# A Minibinder Against a DUF4332 Protein

The starting design was a helical minibinder of 63 residues, modelled with its first and third helices against a DUF4332 domain-containing protein from Aetokthonos hydrillicola. Nothing was tested at the bench, so all structures and changes in binding are computational predictions.

Target sequence: MTVARHVTVARYRGGRTLNVPVIKDSGVLSIRESSRLLRIKSPHTINSYLKHLDLTDRDFLSWDELKEILSLREFLGLNPGQNSKAMFVLLRSRNQLATIFNENHINIEEKLERIKDDYYKQQRR

Starting binder: PSLADLEEGAQMKKLTRDFIENNFRMGKISKERMDEKLRELDRIEVGDVDAIMAFYMSFTLSL

Backbone model:
Amino acid sequence: MTVARHVTVARYRGGRTLNVPVIKDSGVLSIRESSRLLRIKSPHTINSYLKHLDLTDRDFLSWDELKEILSLREFLGLNPGQNSKAMFVLLRSRNQLATIFNENHINIEEKLERIKDDYYKQQRR
Amino acid sequence: PSLADLEEGAQMKKLTRDFIENNFRMGKISKERMDEKLRELDRIEVGDVDAIMAFYMSFTLSL
């Protein structure tokens, strides 16, 4: 059921966050939780990422939005430098991030699933 | 090429130049390799955004 899986992924990532009317609290994760899950200790760093990704002025982020921040973090690890956030945005707009991550053996989906697993295990305690 | 392509291409050439030079400053490539890559970049037409992007990705993978 490939089409059903595709729709399910959209519900998980796109339908709740990309296509939602601007309902401020449609996300799942607070900014503080997102920073902790990504091990980003500096508020300046997380805020800089949010600004470059157009994710400002919200209280919560979806898992898809967390994936975007994770992707930016991994890209900056490969391409350090002051202008690398601008390059990330350009490469994302041209759908080239997957190529760069694959060639560098970075599996964003696997990393995100590990973060989700840790989060939900903590919720069960 | 459209005006948008020229603007995006110019931005990407600038970012690619900065990245090449930064790798030299960080000691990851020699001056000779930096100069070679900057000459290759300069030969790419600014309106050919796809070629500039492919060049950036090829350089990144070569590091």
């Amino acid at each position: 059921m490939t089409v059903a899986r595709h729709v399910t992924v959209a519900r998980y990532r796109g339908g709740r966050t990309l296509n939602v009317p601007v309902i401020k609290d449609s996300g799942v994760l607070s900014i503080r939780e997102s920073s902790r899950l990504l091990r980003i200790k500096s508020p300046h760093t997380i805020n800089s990422y949010l600004k470059h990704l157009d994710l400002t002025d919200r209280d919560f982020l979806s898992w898809d939005e967390l994936k975007e921040i994770l992707s930016l973090r991994e890209f900056l690890g490969l391409n350090p430098g002051q202008n690398s956030k601008a390059m990330f945005v350009l490469l994302r707009s041209r759908n080239q991030l997957a190529t760069i991550f694959n060639e560098n053996h970075i599996n964003i989906e696997e990393k995100l699933e590990r973060i989700k697993d840790d989060y939900y295990k903590q919720q069960r305690r | 090429p459209s005006l948008a392509d020229l603007e995006e291409g110019a931005q990407m050439k600038k970012l690619t130049r900065d990245f090449i030079e930064n790798n030299f400053r960080m000691g990851k490539i020699s001056k000779e390799r930096m100069d070679e890559k900057l000459r290759e970049l300069d030969r790419i037409e600014v309106g050919d955004v796809d070629a500039i992007m492919a060049f950036y990705m090829s350089f990144t993978l070569s590091l």

The binder's Met12, Leu15, Met53 and Tyr56 covered a hydrophobic patch formed by the target's Ala86, Met87, Leu90 and Leu91. Its Glu8 and Asp50 made salt bridges with target Arg94, while Met57 and Leu61 lay along the helix running from target Gln96 to Glu103. On the other flank, Asp18, Asn22 and Tyr56 hydrogen-bonded to the target's Asn83, Pro80 backbone and Asn79, respectively.

Each trial was compared with the working design, the best up to that point. Mutated positions always belong to the binder.

## Trial 1

Thr16 to Lys in helix 1, with Thr60 to Pro in helix 3, was predicted to weaken binding greatly. The threonines had only grazed target Met87 and Asn79, yet the variant could not be placed reliably. Proline may have disrupted its helix, though the lysine could also be responsible.

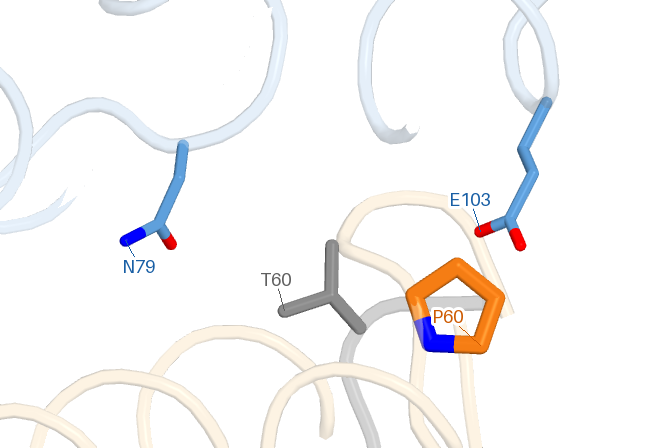
Thr60 to Pro near target Asn79 and Glu103, with the old side chain gray, the new one orange and target residues blue. Throughout, dashed lines are the polar contacts of just the one model drawn; some don't hold up in repeat predictions, and the text doesn't count them.

## Trial 2

Lys14 to Gln and Asn22 to Met, both in helix 1, left computed binding about level. Gln14 lost a faint contact with target Asn83. Met22 traded a hydrogen bond to the target's Pro80 backbone for packing against Pro80 and Gly81, perhaps an even exchange. Neither mutation was kept.

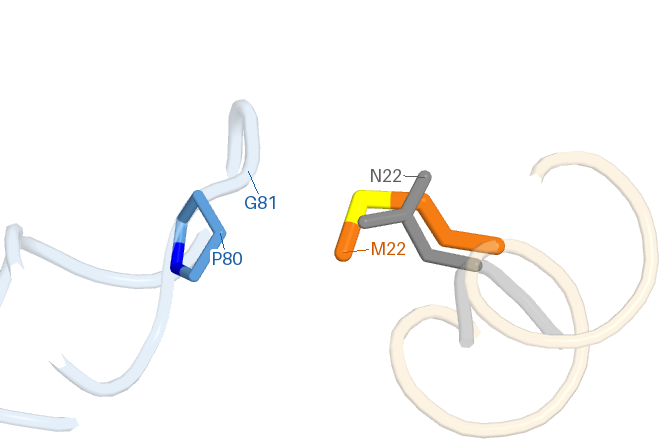
Asn22 to Met beside target Pro80 and Gly81.

## Trial 3

With Met57 to Phe in helix 3, computed binding hardly moved. The ring retained target Gln96, Thr99 and Ile100 and also reached Leu91, while binder Gln11 lost target Leu90. There seemed to be room for extra bulk but little reward, and methionine stayed.

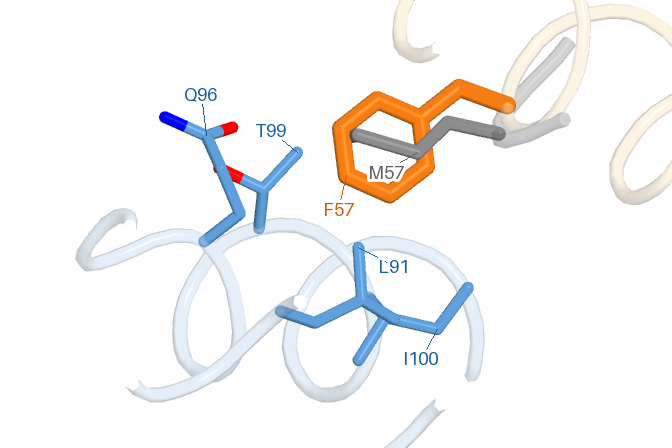
Met57 to Phe among target Leu91, Gln96, Thr99 and Ile100.

## Trial 4

Tyr56 to Lys, in helix 3, sent computed binding sharply down. Tyrosine had rested on target Met87 and Leu91 and hydrogen-bonded to Asn79; with lysine, no dependable binding arrangement emerged. Burying a charge against that greasy surface was probably too costly.

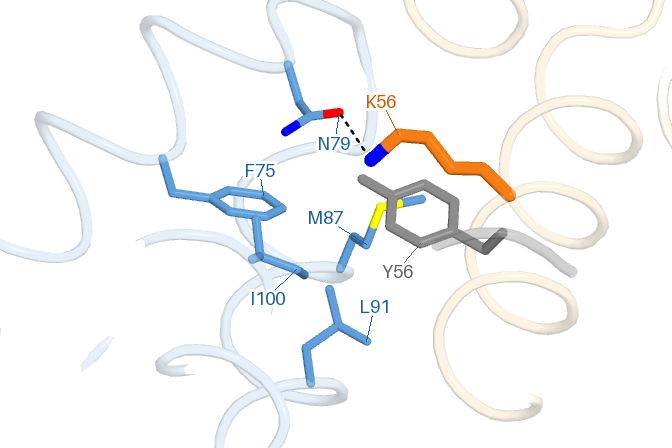
Tyr56 to Lys with target Phe75, Asn79, Met87, Leu91 and Ile100.

## Trial 5

Thr60 to Ala, in helix 3, was predicted to strengthen binding and entered the working design. The contacts did not explain why: a slight touch on target Asn79 vanished, as did binder Tyr56's hydrogen bond to it. Alanine suits a helix better than threonine or proline, which may have mattered.

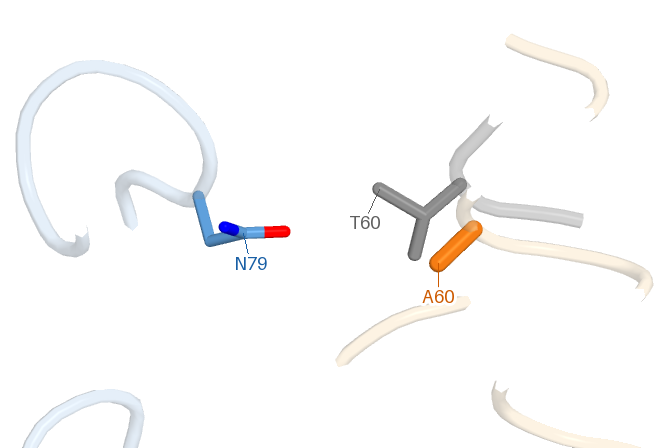
Thr60 to Ala near target Asn79.

## Trial 6

Computed binding fell steeply with Leu15 to Val in helix 1. Leucine had spanned target Asn83, Ala86, Met87 and Leu90, whereas the shorter valine reached only Asn83 and Met87. Binder Gln11, Asn22 and Val49 also lost contacts, although Tyr56 regained its hydrogen bond. Valine apparently underfilled the site.

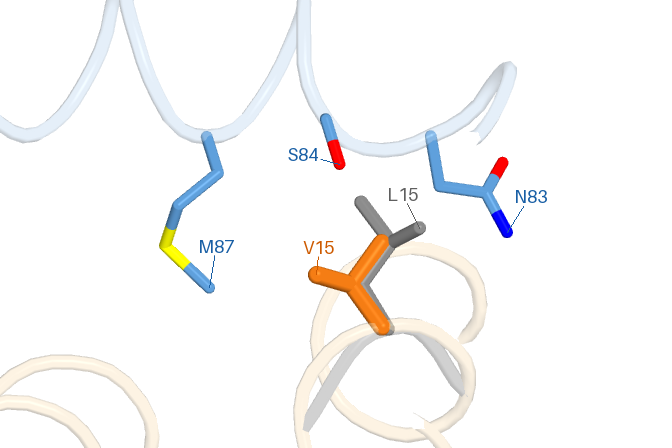
Leu15 to Val near target Asn83, Ser84 and Met87, with the old binder laid onto the new pose.

## Trial 7

Gln11 to Leu and Met26 to Phe, both in helix 1, made no appreciable difference to computed binding. Each kept its predecessor's partner, target Leu90 and Pro80 respectively, while binder Asn22 lost its hydrogen bond to the Pro80 backbone. The working design was unchanged.

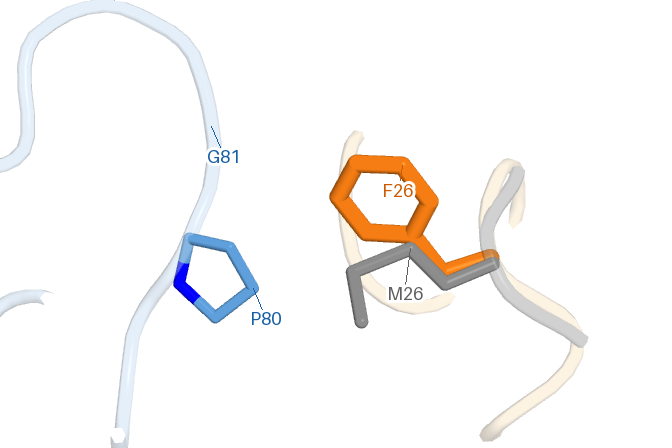
Met26 to Phe beside target Pro80 and Gly81.

## Trial 8

Leu61 to Ala, in helix 3, was predicted to weaken binding. Leucine had leaned on target Glu103, which alanine scarcely reached, and the return of binder Tyr56's hydrogen bond to target Asn79 did not compensate. Even a charged residue offers a carbon stem to pack against, and leucine likely used it.

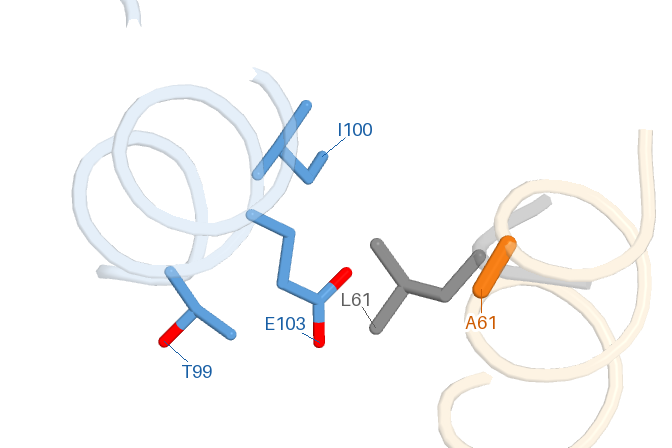
Leu61 to Ala near target Thr99, Ile100 and Glu103.

## Trial 9

Gln11 to Leu alone left computed binding essentially where it was, and was set aside. Both side chains lay against target Leu90, so a greasier partner seemed to add nothing. By inference, Phe26 had probably done little in trial 7 either.

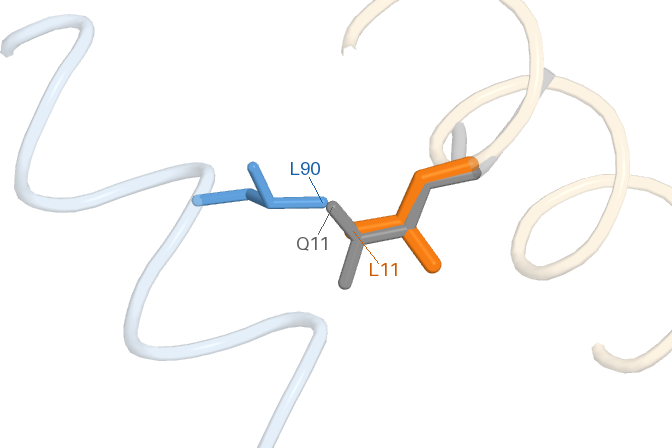
Gln11 to Leu beside target Leu90.

## Trial 10

Computed binding went down with Phe19 to His in helix 1. Histidine still packed against Asn79 in the target's loop and even added a hydrogen bond to it. That bond may not have repaid the cost of shielding a more polar ring from water.

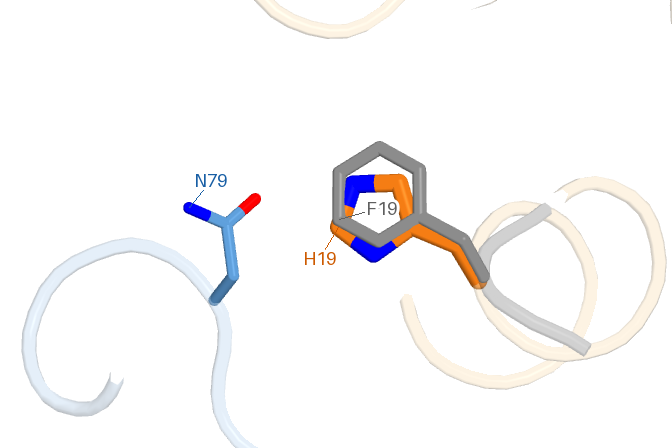
Phe19 to His beside target Asn79.

## Trial 11

Val49 to Pro, early in helix 3, raised computed binding and was carried forward. Valine had packed against target Arg94 and proline merely brushed it, so contacts offered no explanation. Proline often fits a helix's first turn and may have steadied this one beside binder Asp50, which paired with Arg94.

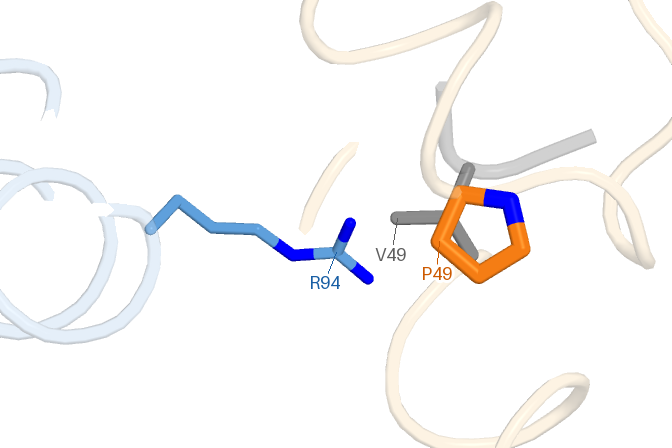
Val49 to Pro near target Arg94.

## Trial 12

Leu15 to Val, now on the updated working design, was predicted to weaken binding severely. Valine held target Asn83 and Met87 but fell short of Ala86. With no other contacts changing, this pointed more directly to side-chain reach.

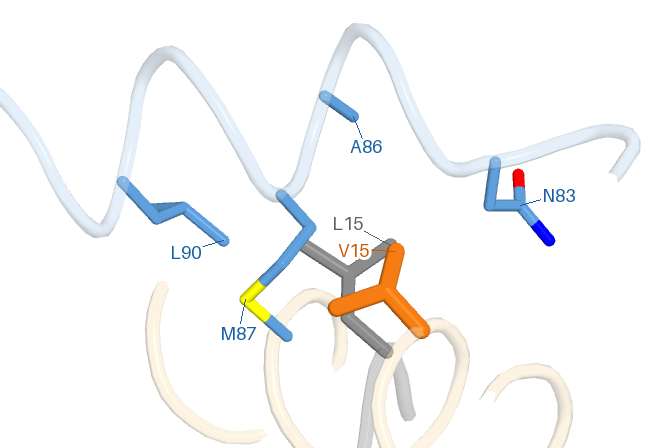
Leu15 to Val with target Asn83, Ala86, Met87 and Leu90.

## Trial 13

Asn22 to Ser in helix 1, combined with Pro49 to Val, lowered computed binding. Serine lost the hydrogen bond to the target's Pro80 backbone and only skimmed that loop. Valine packed on target Arg94 again, and binder Glu8 and Tyr56 gained contacts. Undoing trial 11 could explain the decline, leaving serine's share uncertain.

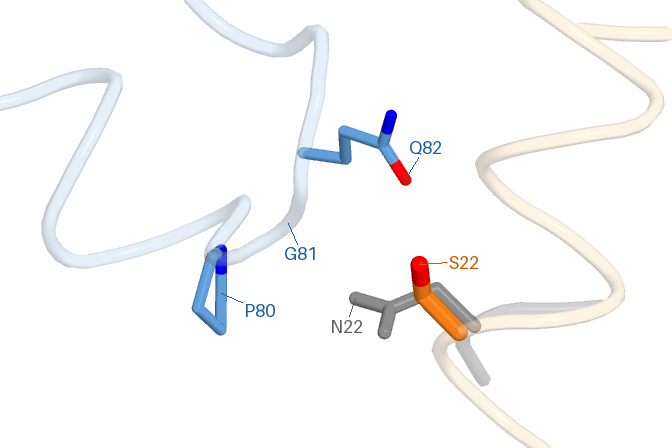
Asn22 to Ser beside target Pro80, Gly81 and Gln82.

## Trial 14

Leu15 to Asp in helix 1 and Asp50 to Glu in helix 3 brought a large drop in computed binding. The binder shifted, with Asp15 leaving target Ala86 and Met87 to hydrogen-bond to the backbone of Asn83 and Ser84. Glu50 preserved its salt bridge to target Arg94, but binder Glu8 lost its own, and Asp18 let go of target Asn83. The charge at position 15 was the likelier cause, though it was not tried alone.

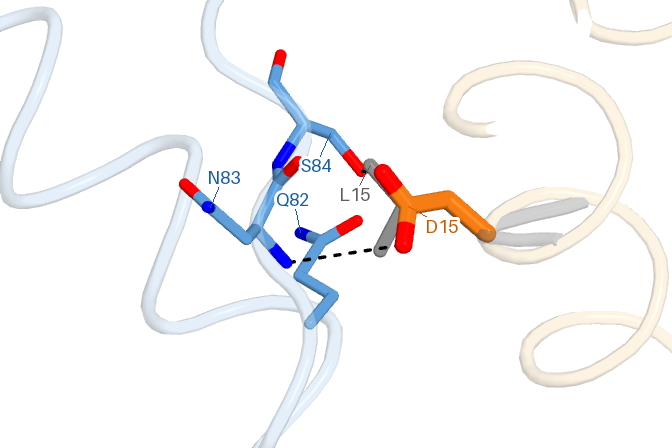
Leu15 to Asp near target Gln82, Asn83 and Ser84, with the old binder laid onto the new pose.

## Trial 15

Together, Met53 to Arg and Leu61 to Thr in helix 3 were predicted to weaken binding drastically. Methionine had nestled among target Leu90, Leu91, Arg94 and Gln96, and leucine against Glu103; the variant found no convincing position. Arginine plausibly brought charge onto a hydrophobic surface beside another positive charge, but shortening residue 61 may have contributed.

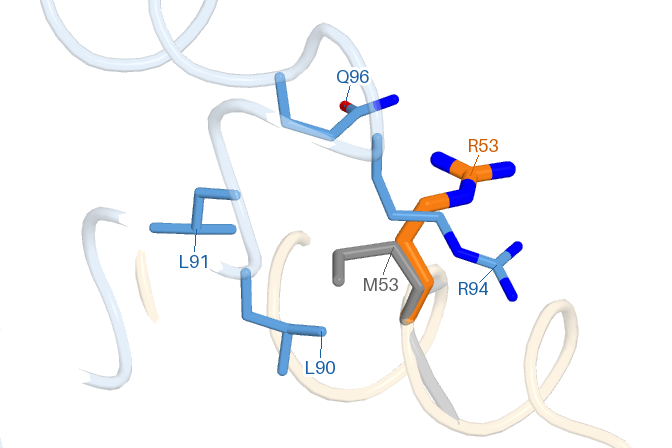
Met53 to Arg among target Leu90, Leu91, Arg94 and Gln96, with the variant laid onto the earlier design's pose.

## Trial 16

Computed binding held roughly steady with Leu15 to Met and Tyr56 to Ile, and the pair was not adopted. Unlike valine, methionine reached target Ala86, along with Met87 and Leu90. Isoleucine kept target Met87 but lost Leu91, while binder Phe19 gained Met87 and Lys28 hydrogen-bonded to the target's Leu78 backbone. Both positions stayed hydrophobic, which may explain the tolerance.

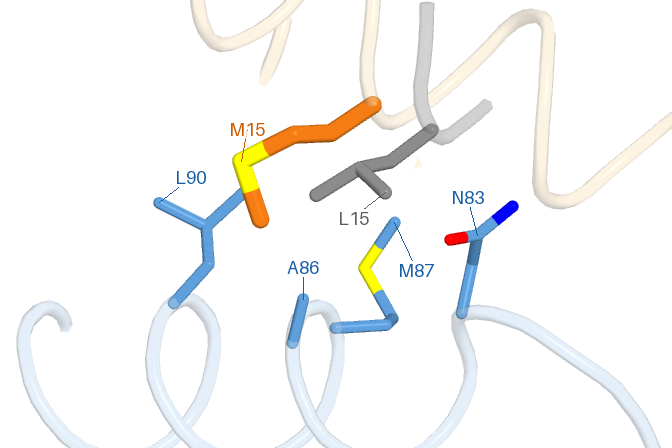
Leu15 to Met with target Asn83, Ala86, Met87 and Leu90.

## Trial 17

Asn23 to Gln in helix 1, with Tyr56 to Phe in helix 3, was predicted to strengthen binding, and both joined the working design. The longer Gln23 hydrogen-bonded to target Asn79, where asparagine had made no lasting contact. Phe56 kept target Met87 and Leu91 while shedding a hydroxyl, and binder Leu61 gained target Thr99. Either mutation, or both, could account for the improvement.

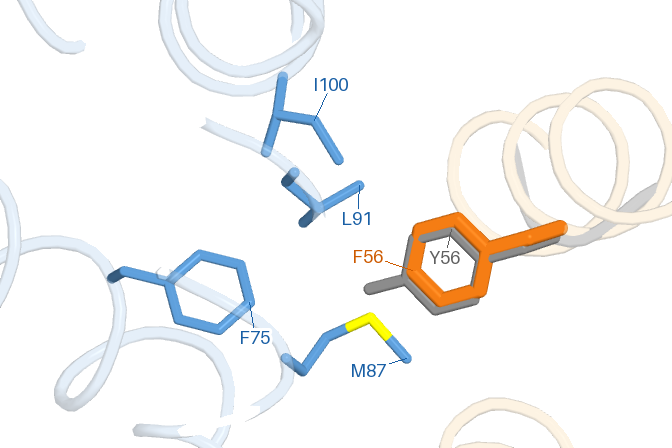
Tyr56 to Phe among target Phe75, Met87, Leu91 and Ile100.

## Trial 18

Leu15 to Val, paired with Val46 to Pro in a binder loop, drove computed binding far down. Neither residue at position 46 engaged the target steadily. Val15 touched target Asn83, Met87 and Leu90 but again missed Ala86, and its earlier behavior alone made it the likely cause.

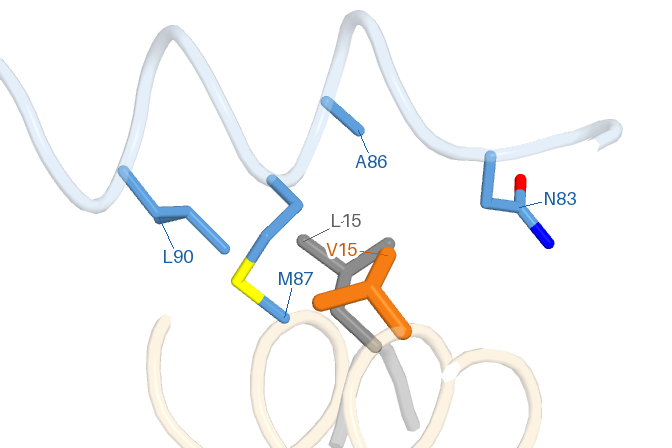
Leu15 to Val alongside target Asn83, Ala86, Met87 and Leu90.

## What the Target Wants

The best design came from trial 17 and carried Asn23 to Gln, Val49 to Pro, Tyr56 to Phe and Thr60 to Ala. Its interface was modelled confidently, and it was predicted to bind far more strongly than the starting design.

Final binder: PSLADLEEGAQMKKLTRDFIENQFRMGKISKERMDEKLRELDRIEVGDPDAIMAFFMSFALSL

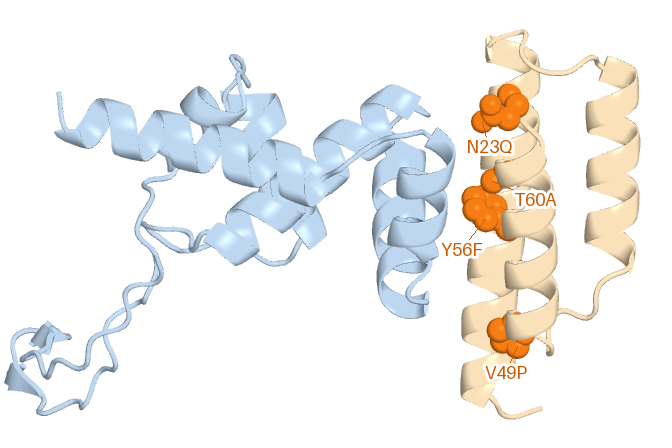
The final complex, with the target pale blue, the binder pale orange and side chains that differ from the start as orange spheres.

The predictions favored hydrophobic cover over target Ala86, Met87, Leu90 and Leu91. That meant a side chain at binder position 15 long enough to reach Ala86, preferably leucine, with methionine at 53 and a ring at 56. Further along, they supported methionine or phenylalanine at 57 and leucine over alanine at 61.

Around that core, the best model paired binder Glu8 and Asp50 with target Arg94, and Asp18 with target Asn83. The target's Asn79 and Pro80 loop received hydrogen bonds from binder Asn22 and Gln23, and packing from Phe19 and Met26. Proline at binder position 49 and alanine at 60 were favored despite scant contact, possibly for their effect on the helix.

The predictions argued against valine at binder position 15, histidine at 19 and lysine at 56. Less certainly, since they were tried only in pairs, they also disfavored proline at 60 and charges at 15 or 53.